Student: The target is a DUF6487 domain-containing protein from Methanomassiliicoccales.

Target sequence: MNCPNCGKEMEHGFVRAESFIGGVKWITEVSSKSLGLESIAKPNSLGFCFMEGDRCKECHKIVIQC

Starting minibinder: MRIEITILPTDDENIPVAKAEFDNGDEAIVELDLKNETGRVIEKKGNVSIEFIRPVFIAFAAEMDVEAKQGLINGNVLKGLFKSAKSLLKFLSQ

Modelled complex:
């Protein structure tokens, strides 16, 4: 999707959150072992929480759909 | 619900602040306290549902991590985010 602020194409990706190792990250690919899509806003059985979204590098903005 | 999260300027680098804009017109101003490893809502416009607060903080932390690694924010913020990530995720998973 395009950024609602600047109109440039946004980077599609995921916010990944972990409860016991590494914290919160923005990633652009999700491996099949880490998908756990049954709970987007809650950790899966591997301790990951994923939220699909788009990020605008120009505006430093993340847009999530939940 | 579509939520836009934007980092706001702050006077204290250990207390980053963000604005969340919801597609129903609601808004929230939220903060992370990196020293105490906690988050709170400091201002709301409308009837912001509690169920969306967790996604807001997770996205907020993700943008902070990206900007700190790109040198757009002080490196002490990155250290604080790393130290507080476990506590923040525990708070948000409730």
């Amino acid at each position: 999707m395009n950024c609602p602020n600047c109109g440039k194409e946004m980077e599609h990706g995921f916010v990944r959150a972990e409860s016991f190792i590494g914290g919160v990250k923005w990633i652009t690919e999700v491996s099949s072992k880490s998908l756990g899509l049954e709970s987007i806003a809650k950790p899966n059985s591997l301790g990951f929480c994923f939220m699909e979204g788009d990020r605008c590098k120009e505006c430093h903005k993340i847009v999530i759909q939940c | 619900m579509r939520i836009e999260i934007t980092i706001l300027p702050t006077d204290d680098e250990n207390i980053p602040v963000a604005k969340a804009e919801f597609d129903n017109g609601d808004e929230a101003i939220v903060e992370l306290d990196l020293k105490n490893e906690t988050g709170r809502v400091i201002e709301k416009k409308g009837n912001v549902s509690i169920e969306f607060i967790r996604p807001v903080f997770i996205a907020f932390a993700a943008e902070m991590d990206v900007e700190a690694k790109q040198g757009l924010i002080n490196g002490n913020v990155l250290k604080g985010l790393f130290k507080s990530a476990k506590s923040l995720l525990k708070f948000l998973s409730q």

The structures and binding effects here are all computed, and only experiments could confirm them.

For the first round, tell me what E4R with A62L does to affinity for the target.

Tutor: It lowers predicted affinity, so the starting design remains our template, the best design so far. Binder E4, on the first strand, forms a salt bridge with target K61 and rests against target V63. Binder A62, on the first helix, touches target V15. The variant has no reliable placement on the target. Arginine could repel K61 and leucine could crowd V15, but we can't separate their effects.

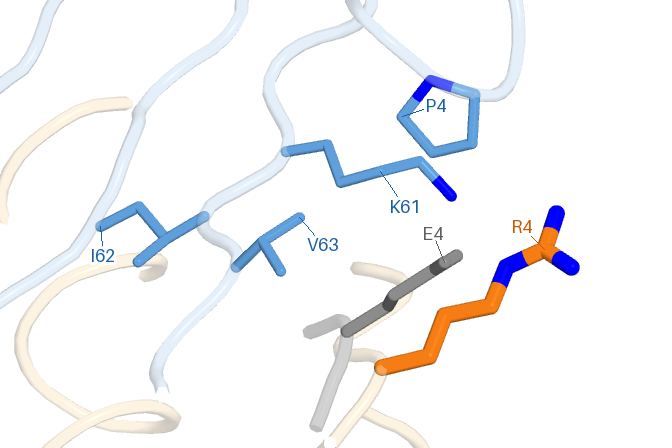
E4R laid onto the template's pose near target P4, K61, I62 and V63, with the old side chain gray, the new one orange and target residues blue. Each close-up shows one of several predicted models, with close polar atoms joined by dashes; only those that persist from model to model count as bonds in the text.

Student: Is the E67M variant worth pursuing for binding?

Tutor: Yes, it is predicted to bind better and becomes the template. Position 67, on the first helix, lies against target H60 both before and after the swap. Methionine may suit the histidine ring better, being flexible and uncharged. Binder E63 also gains a hydrogen bond to H60, and binder I58 reaches target V24.

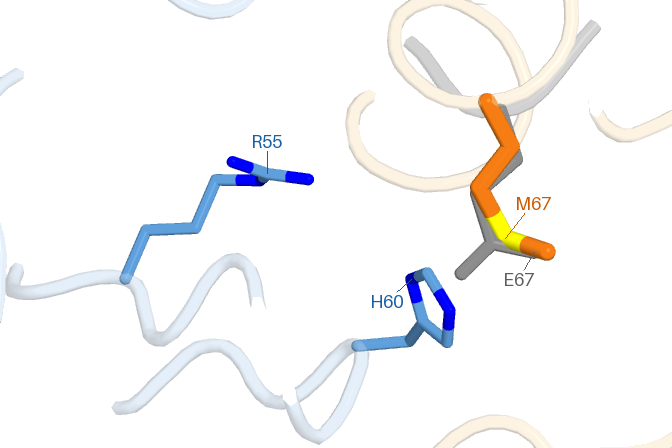
E67M beside target R55 and H60.

Student: In what direction, if any, would R2V with E4G move binding?

Tutor: Steeply downward in the prediction, so we keep the template. Both sit on the binder's first strand, where R2 touches target M1 and V63, and E4 pairs with target K61. The variant finds no dependable binding position. Glycine removes the charge pair and tends to loosen strands, a plausible cause, though R2V may contribute too.

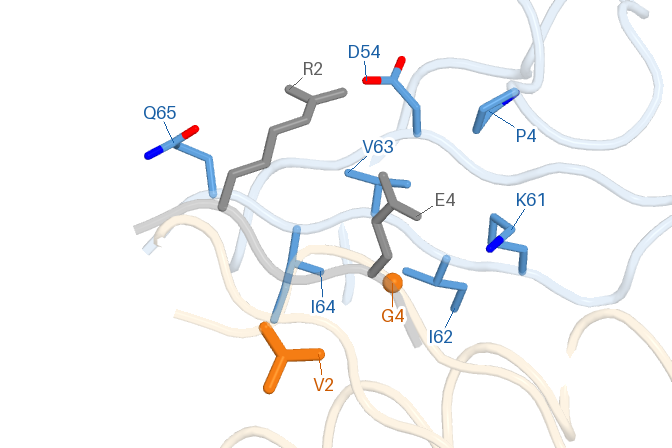
R2V and E4G laid onto the template's pose, near target P4, D54 and K61 through Q65.

Student: What's the verdict on I58L with F82Y?

Tutor: Favourable: predicted binding improves, and both swaps enter the template. On the first helix, I58 contacts target V24 and M51, whereas leucine meets target A17. On the second helix, F82 only grazes target G23, whereas tyrosine lies against target G22 and G23 and hydrogen-bonds to target K25. Its hydroxyl gives the ring a polar anchor, though this round can't divide the credit. Binder R54 also gains a hydrogen bond to the backbone of target A41.

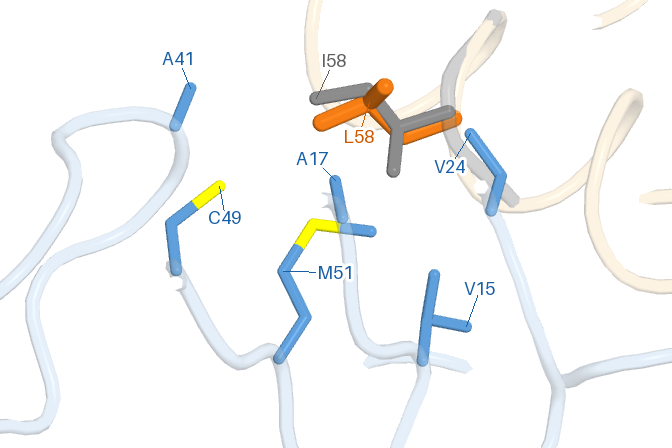
I58L among target V15, A17, V24, A41, C49 and M51.

Student: Is binding lower or higher after P55L with Y82F?

Tutor: Neither; it is predicted to be essentially the same, and the template stays. Binder P55, on the first helix, touches target I40, M51 and C66, and leucine keeps the last two. Going back to phenylalanine at 82 loses the hydrogen bond to target K25, while binder L58 picks up target M51. Either that bond matters little or other changes make up for it.

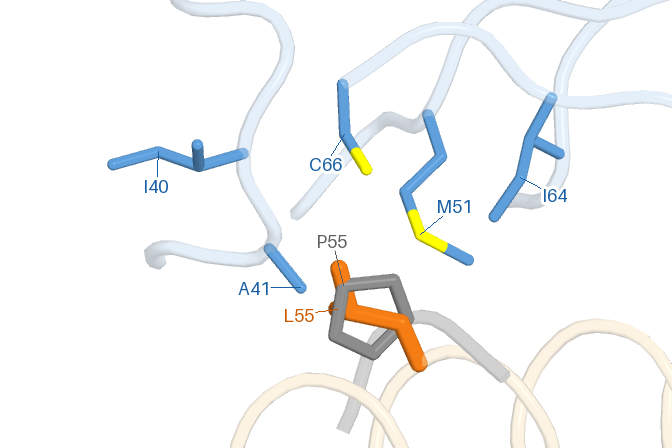
P55L near target I40, A41, M51, I64 and C66.

Student: Tell me what A62R with D65Y does to affinity.

Tutor: It cuts predicted affinity sharply, and we drop both. On the first helix, A62 sits against target V15, while D65 only brushes target V24 and K25. The variant's placement is too uncertain to read contacts from. I suspect a long, charged arginine fits poorly where alanine meets a hydrophobic surface, but the bulky tyrosine could also be responsible.

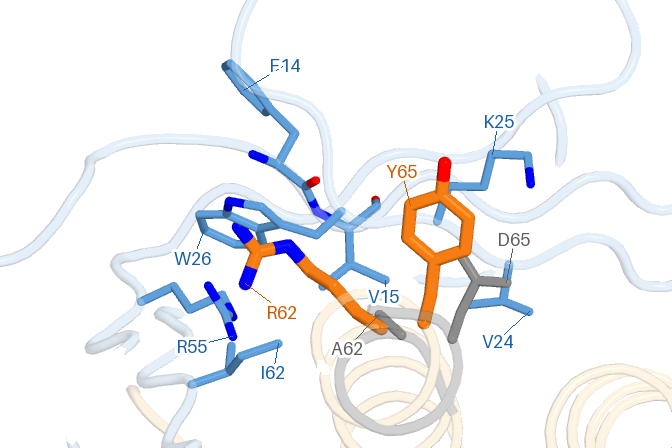
A62R and D65Y laid onto the template's pose, near target F14, V15, V24, K25, W26, R55 and I62.

Student: Is the variant with E4Q and E63I worth pursuing?

Tutor: No, it is predicted to bind far worse, so the template holds. Binder E4 pairs with target K61. Binder E63, on the first helix, forms a salt bridge with target R55, hydrogen-bonds to target H60 and touches target I62. No convincing complex emerges for the variant. Removing two negative charges that face a basic patch probably explains this, although their shares are unknown.

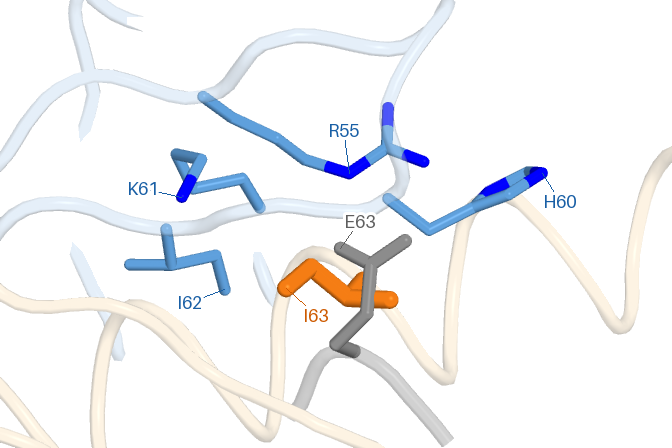
E63I laid onto the template's pose, near target R55, H60, K61 and I62.

Student: Which way, if any, would Q70E move binding?

Tutor: Predicted binding stays about where it is, as does the template. Binder Q70, further along the first helix, hardly reaches target R55, and glutamate does no more. Opposite charges might be expected to attract, but no salt bridge forms here. Binder R54 also loses its hydrogen bond to target A41, at no evident cost.

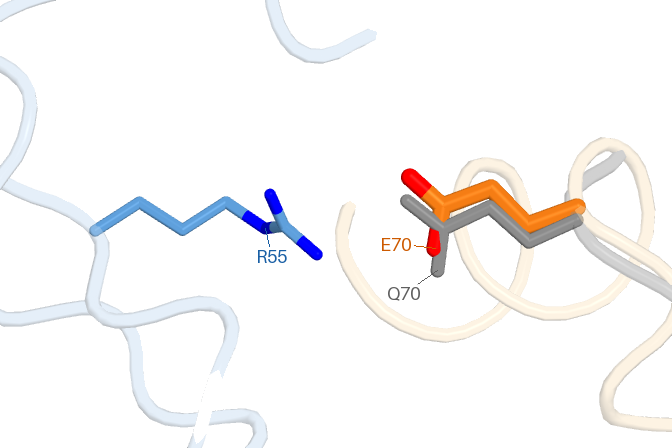
Q70E near target R55.

Student: What's the verdict on I7L?

Tutor: Neutral, with predicted binding about the same, so we don't adopt it. Position 7, on the binder's first strand, makes a backbone hydrogen bond with target H60. Leucine preserves it and adds side-chain contact with that histidine. The tolerance makes sense if the backbone does most of the work here.

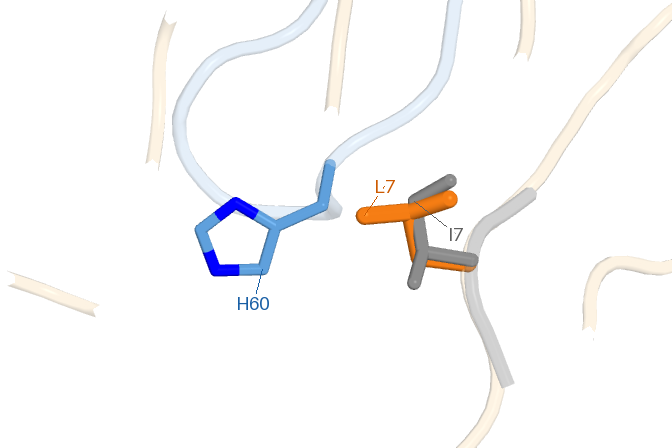
I7L beside target H60.

Student: Is binding lower or higher after I5V with R54Q?

Tutor: Much the same in the prediction, and neither is kept. Binder I5 pairs its backbone with target I62 and leans on target I64. The shorter valine retains the pairing but loses I64. On the first helix, glutamine gives up R54's contacts with target A41. Binder L89 gains target E18 and S19, while binder K86 loses target F20 and I21. The lost contacts seem dispensable, or else compensated.

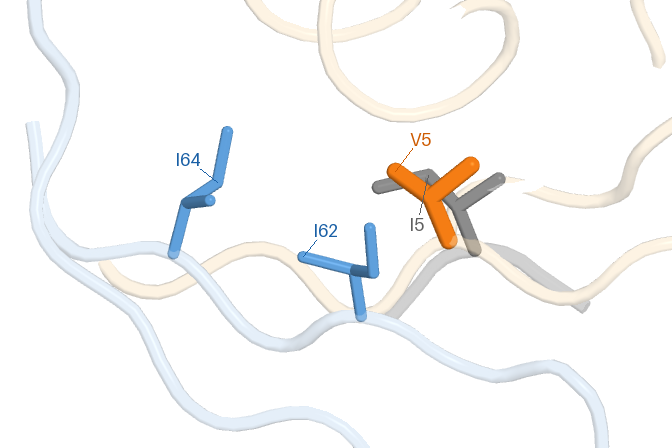
I5V near target I62 and I64.

Student: Tell me what E63Q with K83R does to affinity.

Tutor: It lowers predicted affinity greatly, leaving the template as it is. Binder K83, on the second helix, scarcely touches target I21, whereas E63 engages target R55, H60 and I62. The variant has no trustworthy docked arrangement. Glutamine keeps glutamate's size but can't form the salt bridge to R55. Both variants lacking E63 fare badly, which points to its charge, though each carries a second swap.

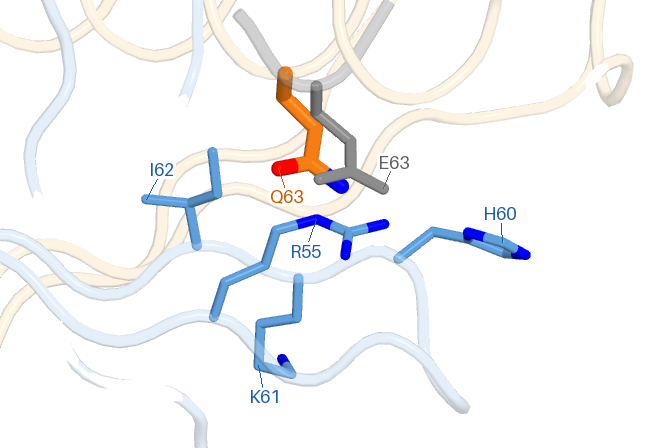
E63Q laid onto the template's pose, near target R55, H60, K61 and I62.

Student: Is the variant with I5E and P55M worth pursuing?

Tutor: No, its predicted binding is far weaker, and we discard it. Binder I5 and P55 both face hydrophobic target residues: I64 for the first, and I40, M51 and C66 for the second. The variant's position can't be pinned down. Earlier variants tolerate valine at 5 and leucine at 55, so burying a charge at 5 is the likelier problem, without clearing methionine.

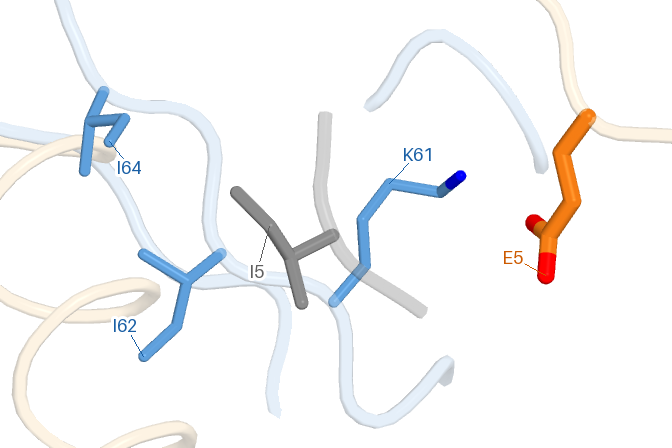
I5E laid onto the template's pose, near target K61, I62 and I64.

Student: In what direction, if any, would K86I move binding?

Tutor: No clear direction is predicted, so the template is unchanged. Binder K86, on the second helix, lies along target F20, I21 and G22 and hydrogen-bonds to the backbone of F20. Isoleucine touches only G22. Losing that much with little effect suggests that lysine's hold on this loop adds little.

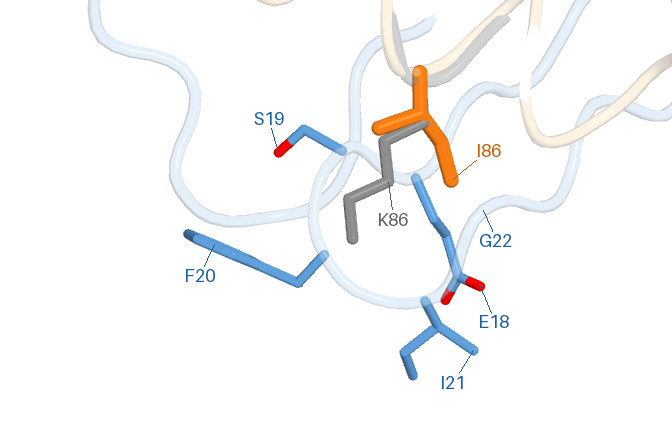
K86I beside target E18, S19, F20, I21 and G22.

Student: What's the verdict on A62T?

Tutor: Neutral for predicted binding, so alanine stays. Threonine keeps the contact with target V15 and adds target K25, W26 and I62. However, binder I7 loses its backbone bond to target H60, and binder E21 its salt bridge to target K61. Gains and losses may cancel. There seems to be room for a slightly larger residue, but no benefit.

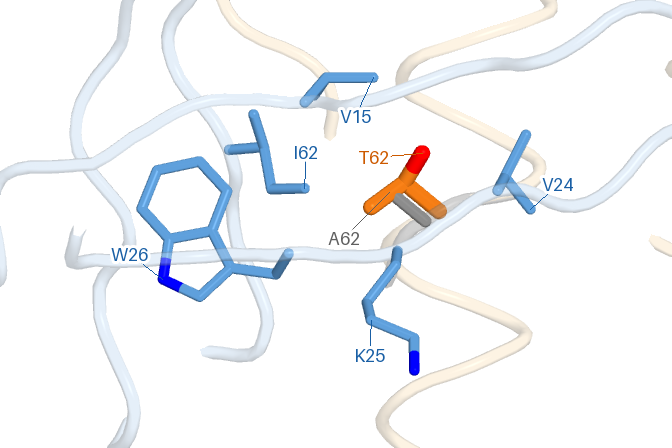
A62T among target V15, V24, K25, W26 and I62.

Student: Is binding lower or higher after F57L with Q70E?

Tutor: Higher, as predicted for the pair, and both join the template. Binder position 57, on the first helix, has no lasting target contact with either residue. Position 70 goes from grazing target R55 to a salt bridge with target K57. Binder L58 trades target A17 for V24, C49 and M51. Since Q70E alone changes little, F57L seems to matter, alone or in combination, perhaps by letting the helix settle differently.

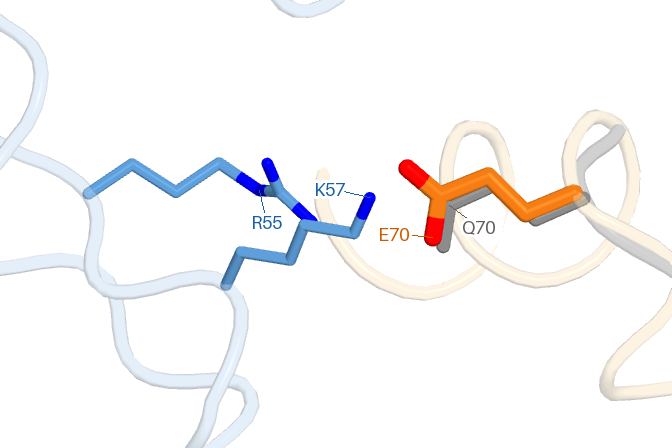
Q70E near target R55 and K57.

Student: Tell me what V66A with K86E does to affinity.

Tutor: It raises predicted affinity, and we carry both forward. Binder V66, on the first helix, presses on target W26 and R55, which alanine only skims. In this template K86 barely reaches target F20 and L46, whereas glutamate lies against target F20 and I21. Binder A62 gains target W26 and binder L57 gains F20, while binder P55 and L58 lose target M51. Less bulk at 66 may let its neighbours move closer, but neither swap is tested alone.

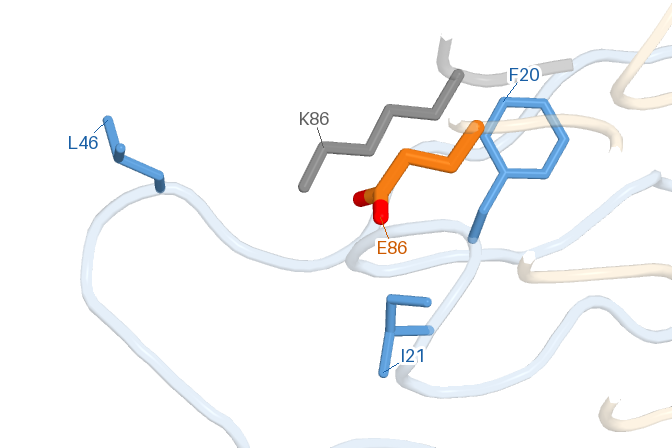
K86E near target F20, I21 and L46.

Student: Is the variant with V48I and D65E worth pursuing?

Tutor: Yes, it is predicted to bind better and becomes the template. Binder position 48 is in a loop and has no persistent target contact either way. D65 now touches target V24 and forms a salt bridge with target K25. Glutamate still touches both, but replaces the salt bridge with a hydrogen bond to the backbone of target W26, which binder K69 also bonds to. The extra reach may help, though an indirect effect of V48I remains possible.

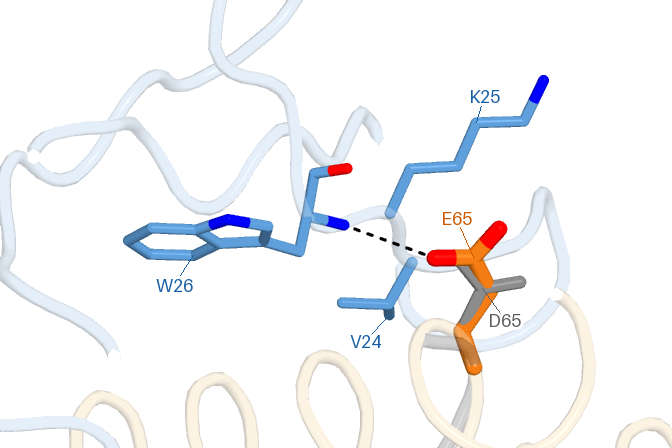
D65E beside target V24, K25 and W26.

Student: Which design comes out best overall?

Tutor: That last one, with a confidently modelled interface and far better predicted binding than the start. It carries V48I, F57L, I58L, D65E, V66A, E67M, Q70E, F82Y and K86E.

Final sequence: MRIEITILPTDDENIPVAKAEFDNGDEAIVELDLKNETGRVIEKKGNISIEFIRPVLLAFAAEMEAMAKEGLINGNVLKGLYKSAESLLKFLSQ

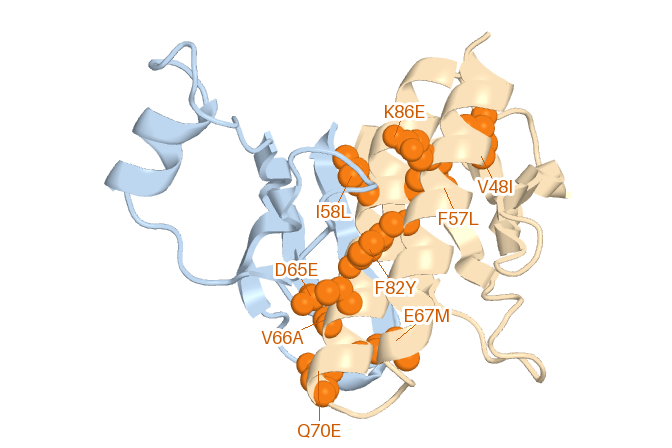
The whole final complex, with the target pale blue, the binder pale orange and the side chains that differ from the start as orange spheres.

Student: So what does this target want from a binder?

Tutor: The predictions favour a strand whose backbone, at binder positions 1, 3, 5 and 7, pairs with target C66, I64, I62 and H60. Binder positions 3 and 5 suit hydrophobic side chains facing target I64.

They also favour acidic residues opposite the target's basic patch: binder E4 and E21 at K61, and binder E63 and E70 at R55, with E70 also touching K57 in the final model. Methionine at binder 67, against target H60, is the one gain traced to a single swap.

Along the first helix, the favoured design has small residues at 62 and 66, leucines at 57 and 58 against target F20, and E65 and K69 bonding to the backbone of target W26. From the second helix, Y82 and E86 cover the target loop around F20. Most of these choices have support only in combination.

The predictions argue against removing the negative charge at binder 4 or 63, putting a charge at 5, or placing a large residue at 62, though each of those warnings rests on paired swaps.